# Shaping a minibinder against a MarR family regulator

The target is a MarR family transcriptional regulator from Alphaproteobacteria. Its binding site is mostly helical, with nonpolar patches bordered by charged side chains and loops.

Target sequence: MQDGNRLSREVGRAARHFTRTLQIRLTQYGVSIGQWSFLRALWLEDGLSQRELSKRVGLTEPTTHSALQKLEDRGLITRRTMTGNNRRLHSFLTEEGKALKPVLEPLTLEVDEVAVRGLEPAQQVALQEALEAVIENLKADEAAAAERGLRVPPTRERE

Starting binder, with 72 residues and three helices: MDDSLFDLIMSLFLSMLRRVEEKAREEGDNELPSPIEKFFSADPDDDILAIIDEFFDVVFDLWDEFLGDDAD

Modelled complex:
């Protein structure tokens, strides 16, 4: 094994190829990975404001507005005001946008199956367990930093 | 329901991206590079795989710039 930054570099390389592999499948449905990110946030919690969606995906509001406009133009969302705030638009899935969930959500599992092709079942289990353990170690380190009074950036990008 | 391998990999990558962002903020740089914004606004009809590749190239460059001392 190489020095300490090799793991992070390999994770980043894997993430690139997972992303590319997912995009190839999303293209069949006329969806980009960026648009998919917004749809996924709405499948989890519908009716989010542009600001809330911007924060969850980690984008500027103008970029979020542009992406939401494309989704609305395609009939996948509508945008309207919510009770108590008539100046702020919220995004809601249309029936077509909701119908994409069962079609697009399985694509990550397809990508997984492609990614582990040729690995023995024991290797696949070990890989998943190792990734889960690494994630838990990083979460623990973040929690320890917060207990020492260090400022920890908000984690609301993912629920 | 168990997380997919895709989600585990992306969760780790996003954790590393947050580390880069934190380091950049300590040095007073708060803006996201144009390729990151382009990644999220791209159309599927565009040269989308090239846009994805540029996004990851930029993130790796930032990782090396702010955290790359680990190589030695």
């Amino acid at each position: 094994m190489q020095d300490g930054n090799r793991l992070s570099r390999e994770v980043g390389r894997a993430a690139r190829h997972f992303t590319r592999t997912l995009q190839i499948r999303l293209t069949q449905y006329g969806v980009s990975i960026g648009q998919w990110s917004f749809l996924r946030a709405l499948w989890l919690e519908d009716g989010l404001s542009q600001r809330e969606l911007s924060k969850r995906v980690g984008l500027t509001e103008p970029t979020t507005h542009s992406a939401l406009q494309k989704l609305e133009d395609r009939g996948l969302i509508t945008r309207r005001t919510m009770t108590g705030n008539n100046r702020r638009l919220h995004s809601f899935l249309t029936e077509e946008g909701k119908a994409l969930k069962p079609v697009l959500e399985p694509l990550t599992l397809e990508v997984d199956e492609v990614a582990v092709r040729g690995l023995e079942p024991a290797q696949q289990v070990a890989l998943q367990e190792a990734l889960e353990a690494v994630i838990e170690n990083l979460k623990a380190d973040e929690a320890a930093a917060a207990e020492r009074g260090l400022r920890v950036p908000p984690t609301r990008e993912r629920e | 329901m168990d997380d997919s391998l895709f989600d585990l990999i992306m969760s780790l990558f996003l954790s590393m991206l947050r580390r880069v962002e934190e380091k950049a903020r300590e040095e007073g740089d708060n803006e996201l590079p144009s390729p990151i914004e382009k990644f999220f606004s791209a159309d599927p009809d565009d040269d989308i795989l090239a846009i994805i590749d540029e996004f990851f190239d930029v993130v790796f460059d930032l990782w090396d710039e702010f955290l790359g001392d680990d190589a030695d």

All structures and shifts in binding described here are computed, and none has been checked by experiment. Each design is compared with the parent, the best design so far, and its changes carry forward only if it becomes the new parent.

## Helix 1 and its supporting helices

Under S4A/S11Y, predicted binding is essentially unaffected. Binder position 4 only grazes the target before and after. Tyr11 lies against target Ile135 and Lys139, where serine hardly reached, but the added contact brings no evident benefit.

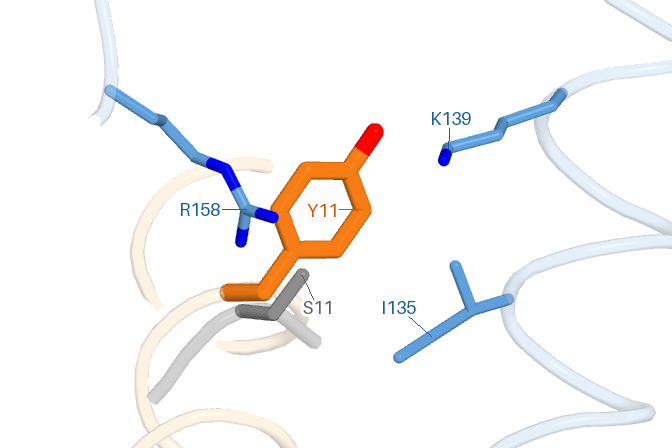
S11Y beside target Ile135 and Lys139, with the old side chain gray, the new one orange and target residues blue. Dashes in these pictures mark polar contacts in a single prediction; the text follows the consensus of the predictions, so the two can differ.

L8I/F39L/D57L in the binder is predicted to weaken binding. Ile8 gives up target Ile135, Leu39 gives up target Thr19, and Leu57 cannot replace the aspartate's salt bridge to target Arg16. Any of these losses could contribute.

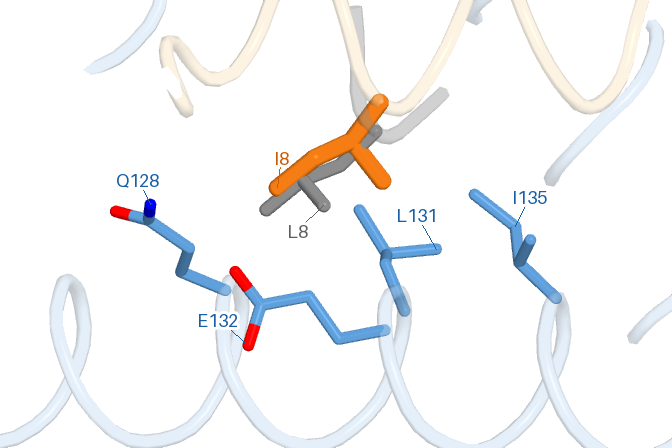
L8I among target Gln128, Leu131, Glu132 and Ile135.

The expectation for F6I/S11W/I52T is weaker binding. Ile6 still meets target Phe18 and Leu22 but lacks the ring's reach to Trp36 and Thr108. Trp11 gains target Ile135 and Lys139, while Thr52 trades packing against target Gln23 for a hydrogen bond. Reduced nonpolar contact at binder positions 6 and 52 is a plausible cause.

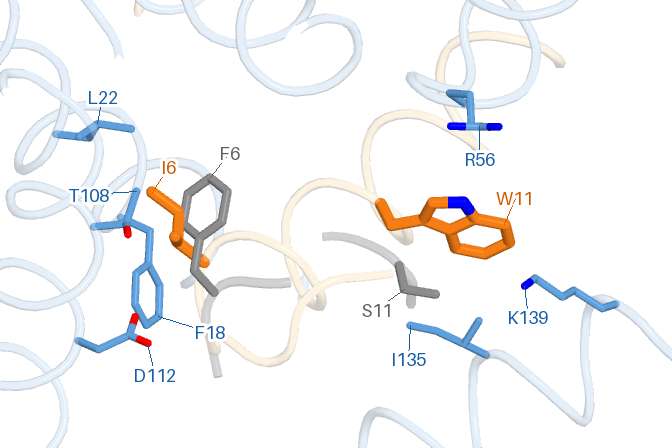
F6I/S11W with target Phe18, Leu22, Thr108, Ile135 and Lys139.

The main point about L8Q/F56Y/D70S is that it leaves the modelled interaction about as strong. Gln8 keeps target Leu131 and Ile135 but loses Gln128 and Glu132. Tyr56 preserves the ring's packing and adds hydrogen bonds to target Thr19 and the Ala15 backbone. Binder position 70 makes no lasting contact either way. Gains and losses may cancel.

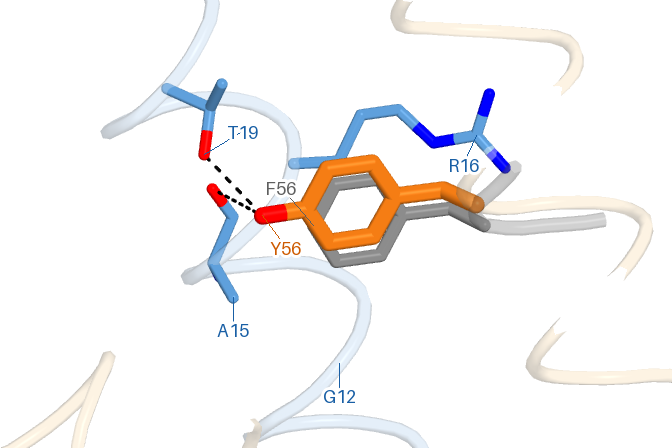
F56Y beside target Ala15, Arg16 and Thr19.

Under F39Y/F60M, predicted binding is better, and this design becomes the parent. Tyr39 rests against target Thr19 and Ile33, just as phenylalanine did. Flexible Met60 keeps target Gly12 and also reaches Arg9, while binder Ser41 settles against target Lys70. These small differences do not reveal which change matters.

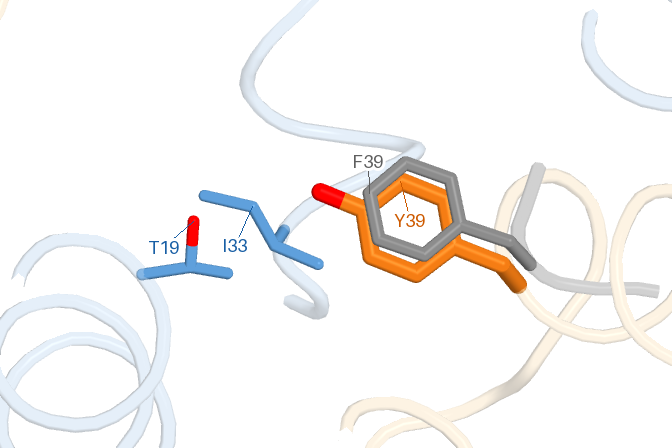
F39Y beside target Thr19 and Ile33.

## Helices 1 and 2 at the target's loops

L14N/M16I/L17Y in the binder strengthens computed binding, and all three changes carry forward. Branched Ile16 adds target Val11 to the existing Ser8 contact. Asn14 drops a faint contact with target Val57, and Tyr17 brushes target Gly58 as well as Leu59. Binder Arg25 also meets target Thr60. A closer nonpolar fit at position 16 may help, though its effect is not isolated.

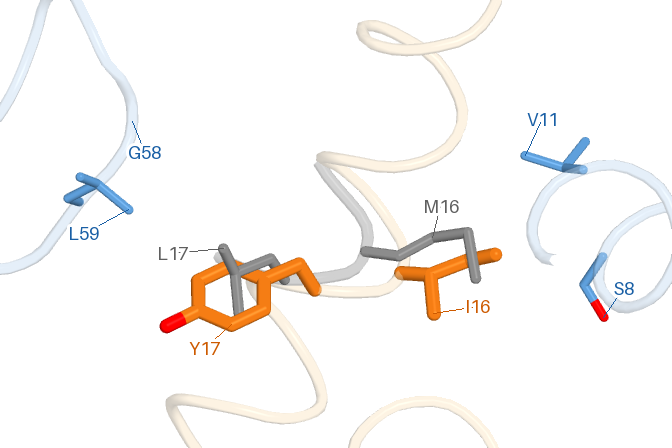
M16I/L17Y with target Ser8, Val11, Gly58 and Leu59.

S15R/R18D/S41T is expected to strengthen binding, and this design becomes the parent. Where Ser15 had no stable partner, Arg15 lies against target Leu138 and forms a salt bridge with Glu142. Asp18 leaves target Gly58 to contact Arg156 and pair with Arg158. Thr41 meets target Ala67 and hydrogen-bonds through its backbone to Lys70. Complementary charges offer a likely explanation, although the threonine may share the credit.

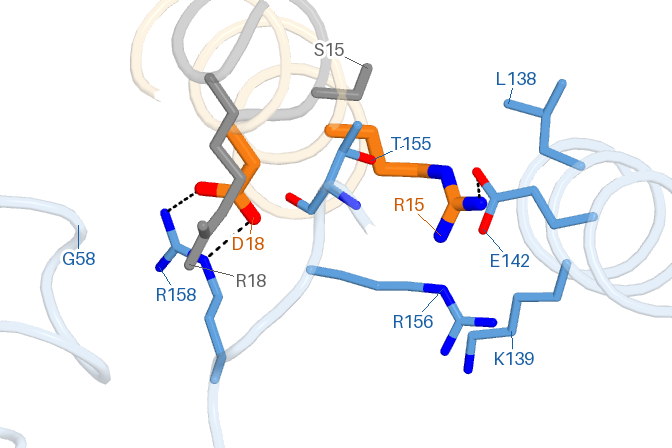
S15R/R18D with target Leu138, Glu142, Arg156 and Arg158.

What matters about E22L/T41N is that predicted affinity hardly moves. Leu22 sits against target Pro153, which glutamate only skimmed. Asn41 adds hydrogen bonds to target Ser66 and the backbones of Thr63 and Ala67. Such bonds may merely replace those made with water.

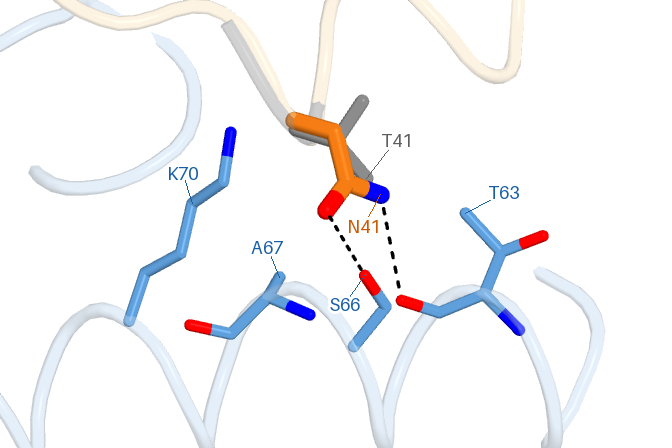
T41N among target Thr63, Ser66, Ala67 and Lys70.

Under F40Y/P44A/I48V, modelled binding is about the same. Tyr40 retains target Val57 and Leu59, adding contact with Phe38 and a hydrogen bond to the Val57 backbone. Ala44 loses target Ser32 while Val48 picks it up, so this region seems to tolerate some rearrangement.

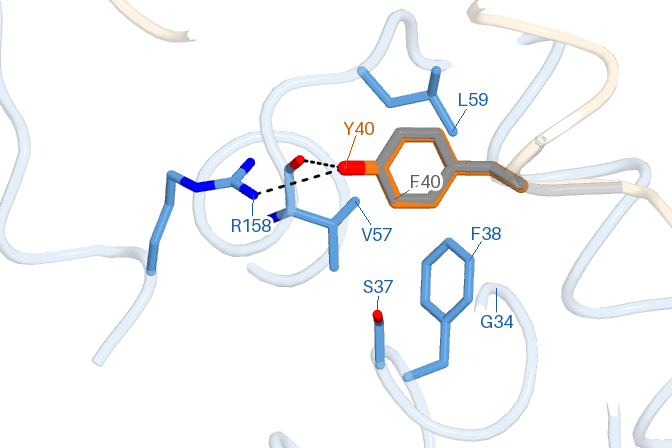
F40Y beside target Phe38, Val57 and Leu59.

## The central nonpolar surface

L5D/I9M/D53E in the binder is predicted to weaken binding greatly. No reliable bound pose emerges, so the new contacts are unknown. In the parent, Leu5 and Ile9 cover a patch including target Phe18, Leu127 and Leu131, while binder Asp53 pairs with target Arg16 and Arg20. Asp5 would put a charge on that greasy patch, near target Asp112, making it a reasonable but unproven suspect.

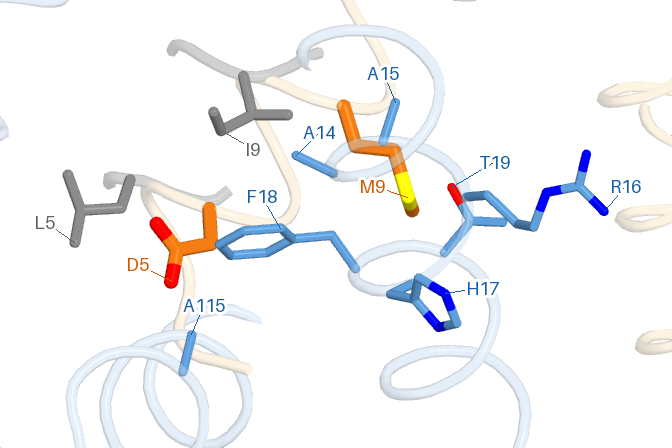
L5D/I9M laid onto the parent's pose, near target Ala14, Ala15 and Phe18.

The expectation for Y39F/F56K/W63Y is much weaker binding. Binder positions 39 and 63 keep their partners. Lys56, however, loses the ring's contacts with target Ala15 and Thr19 and remains beside Arg16, a like charge. That mismatch probably contributes, though removing the Tyr39 hydroxyl may too.

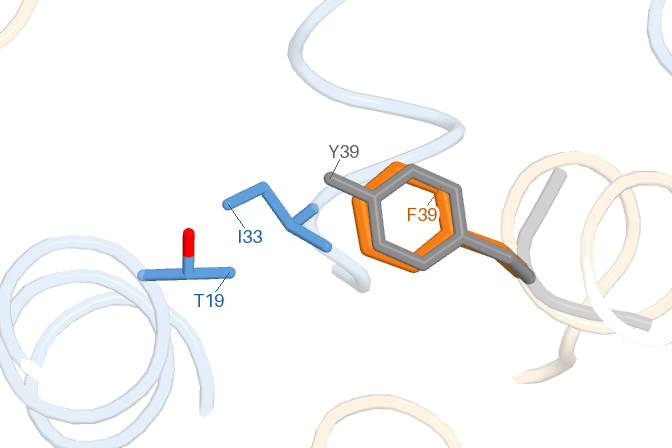
Y39F beside target Thr19 and Ile33.

The point to note about Y39F/F40Y/I48V is that it weakens the computed interaction. Tyr40 again adds target Phe38, and Val48 adds target Ser32. Both were tolerated alongside P44A, so suspicion falls on Y39F. Its own contacts are unchanged and offer no explanation, although elsewhere binder Asn14 and Asp18 let go of target Arg158.

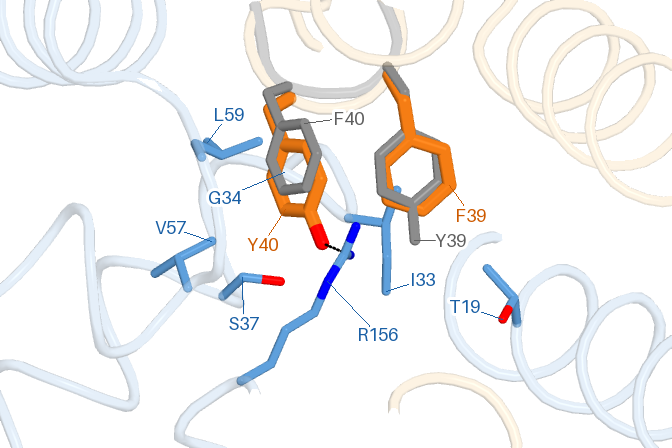
Y39F/F40Y with target Thr19, Ile33, Val57 and Leu59.

Under F6W/N14R, predicted binding is largely unaffected. Trp6 keeps the phenylalanine's partners and adds target Thr19. Arg14 leaves target Arg158 and bonds to the backbones of Lys55 and Arg56, but approaches the positive Arg156. Binder Asp18 also loses its salt bridge, so these effects may offset one another.

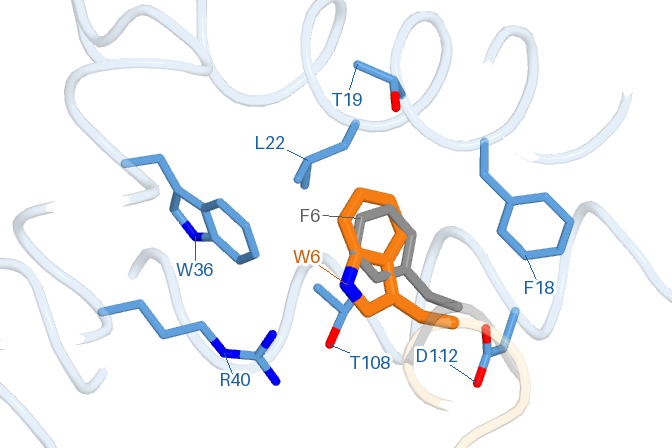
F6W among target Phe18, Thr19, Leu22, Trp36 and Thr108.

## The rim and its neighbors

R19H/E22T/P44I in the binder leaves computed binding roughly as it is. Neither His19 nor Thr22 holds a target contact. Ile44 keeps target Gly30 but loses Val31 and Ser32, again suggesting that the proline's fuller packing is dispensable.

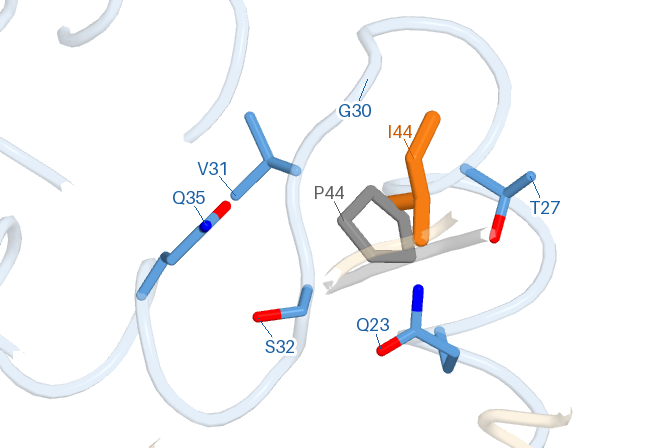
P44I near target Gly30, Val31 and Ser32.

F13Y/Y17H/E22V is expected to weaken binding sharply. In the current parent, Tyr17 lies against target Gly58 and hydrogen-bonds to its backbone; the shorter His17 does neither. Tyr13 adds target Gly12 to its Ala15 contact, bringing a hydroxyl toward a nonpolar surface, while Val22 only grazes target Pro153. Binder Arg15, Asp18 and Arg25 lose contacts too, so either ring change may unsettle helix 1.

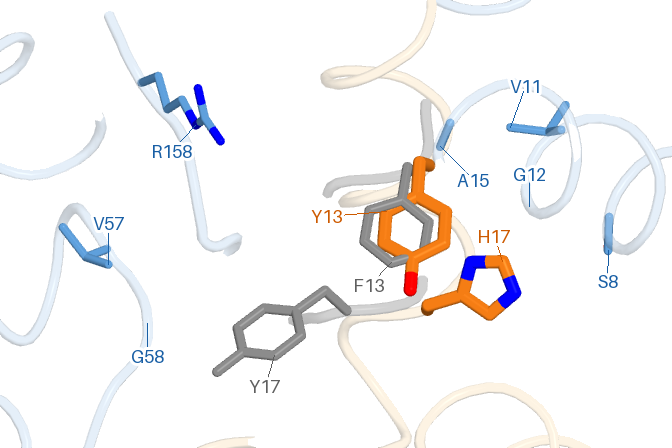
F13Y/Y17H with target Gly12, Ala15 and Gly58.

The essential point about R19N/L32R/I52V is that it weakens the predicted interaction. Asn19 merely brushes target Pro153. Arg32 keeps target Thr60 but loses Leu59, and the smaller Val52 keeps target Thr19 but loses Gln23 and Ile33. Thinner hydrophobic packing is a likely cause.

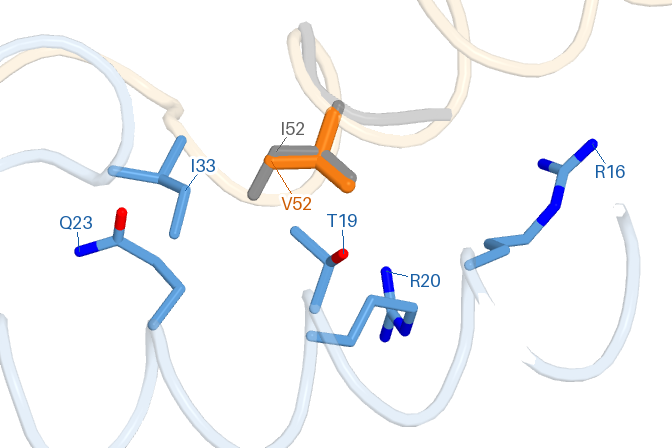
I52V near target Thr19, Gln23 and Ile33.

## The interface as a whole

The best design carries F39Y/F60M, L14N/M16I/L17Y and S15R/R18D/S41T, and is predicted to bind far better than the starting binder.

Final sequence: MDDSLFDLIMSLFNRIYDRVEEKAREEGDNELPSPIEKYFTADPDDDILAIIDEFFDVVMDLWDEFLGDDAD

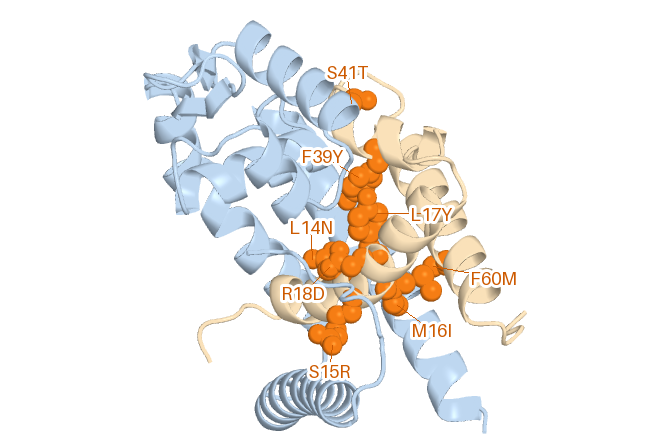
The final complex, with the target pale blue, the binder pale orange and side chains that differ from the start as orange spheres.

The predictions favor a hydrophobic center. Binder Leu5, Ile9 and an aromatic residue at position 6 gather around target Phe18, while binder Phe13, Tyr39, Ile52 and an aromatic residue at position 56 cover the surface around target Ala15, Thr19 and Ile33. Ile16, Tyr17, Thr41 and Met60 also belong to the favored binder, though each arrived with other changes.

Around this center, the predictions favor complementary charges: binder Arg15 facing target Glu142, binder Asp18 facing target Arg158, and binder Asp53 and Asp57 facing the target's Arg16 and Arg20 patch. They disfavor combinations that put charge at binder positions 5, 32 or 56, or smaller side chains at 6, 17, 39 or 52. Extra peripheral contacts, such as those at binder positions 11 and 22, bring no clear predicted gain.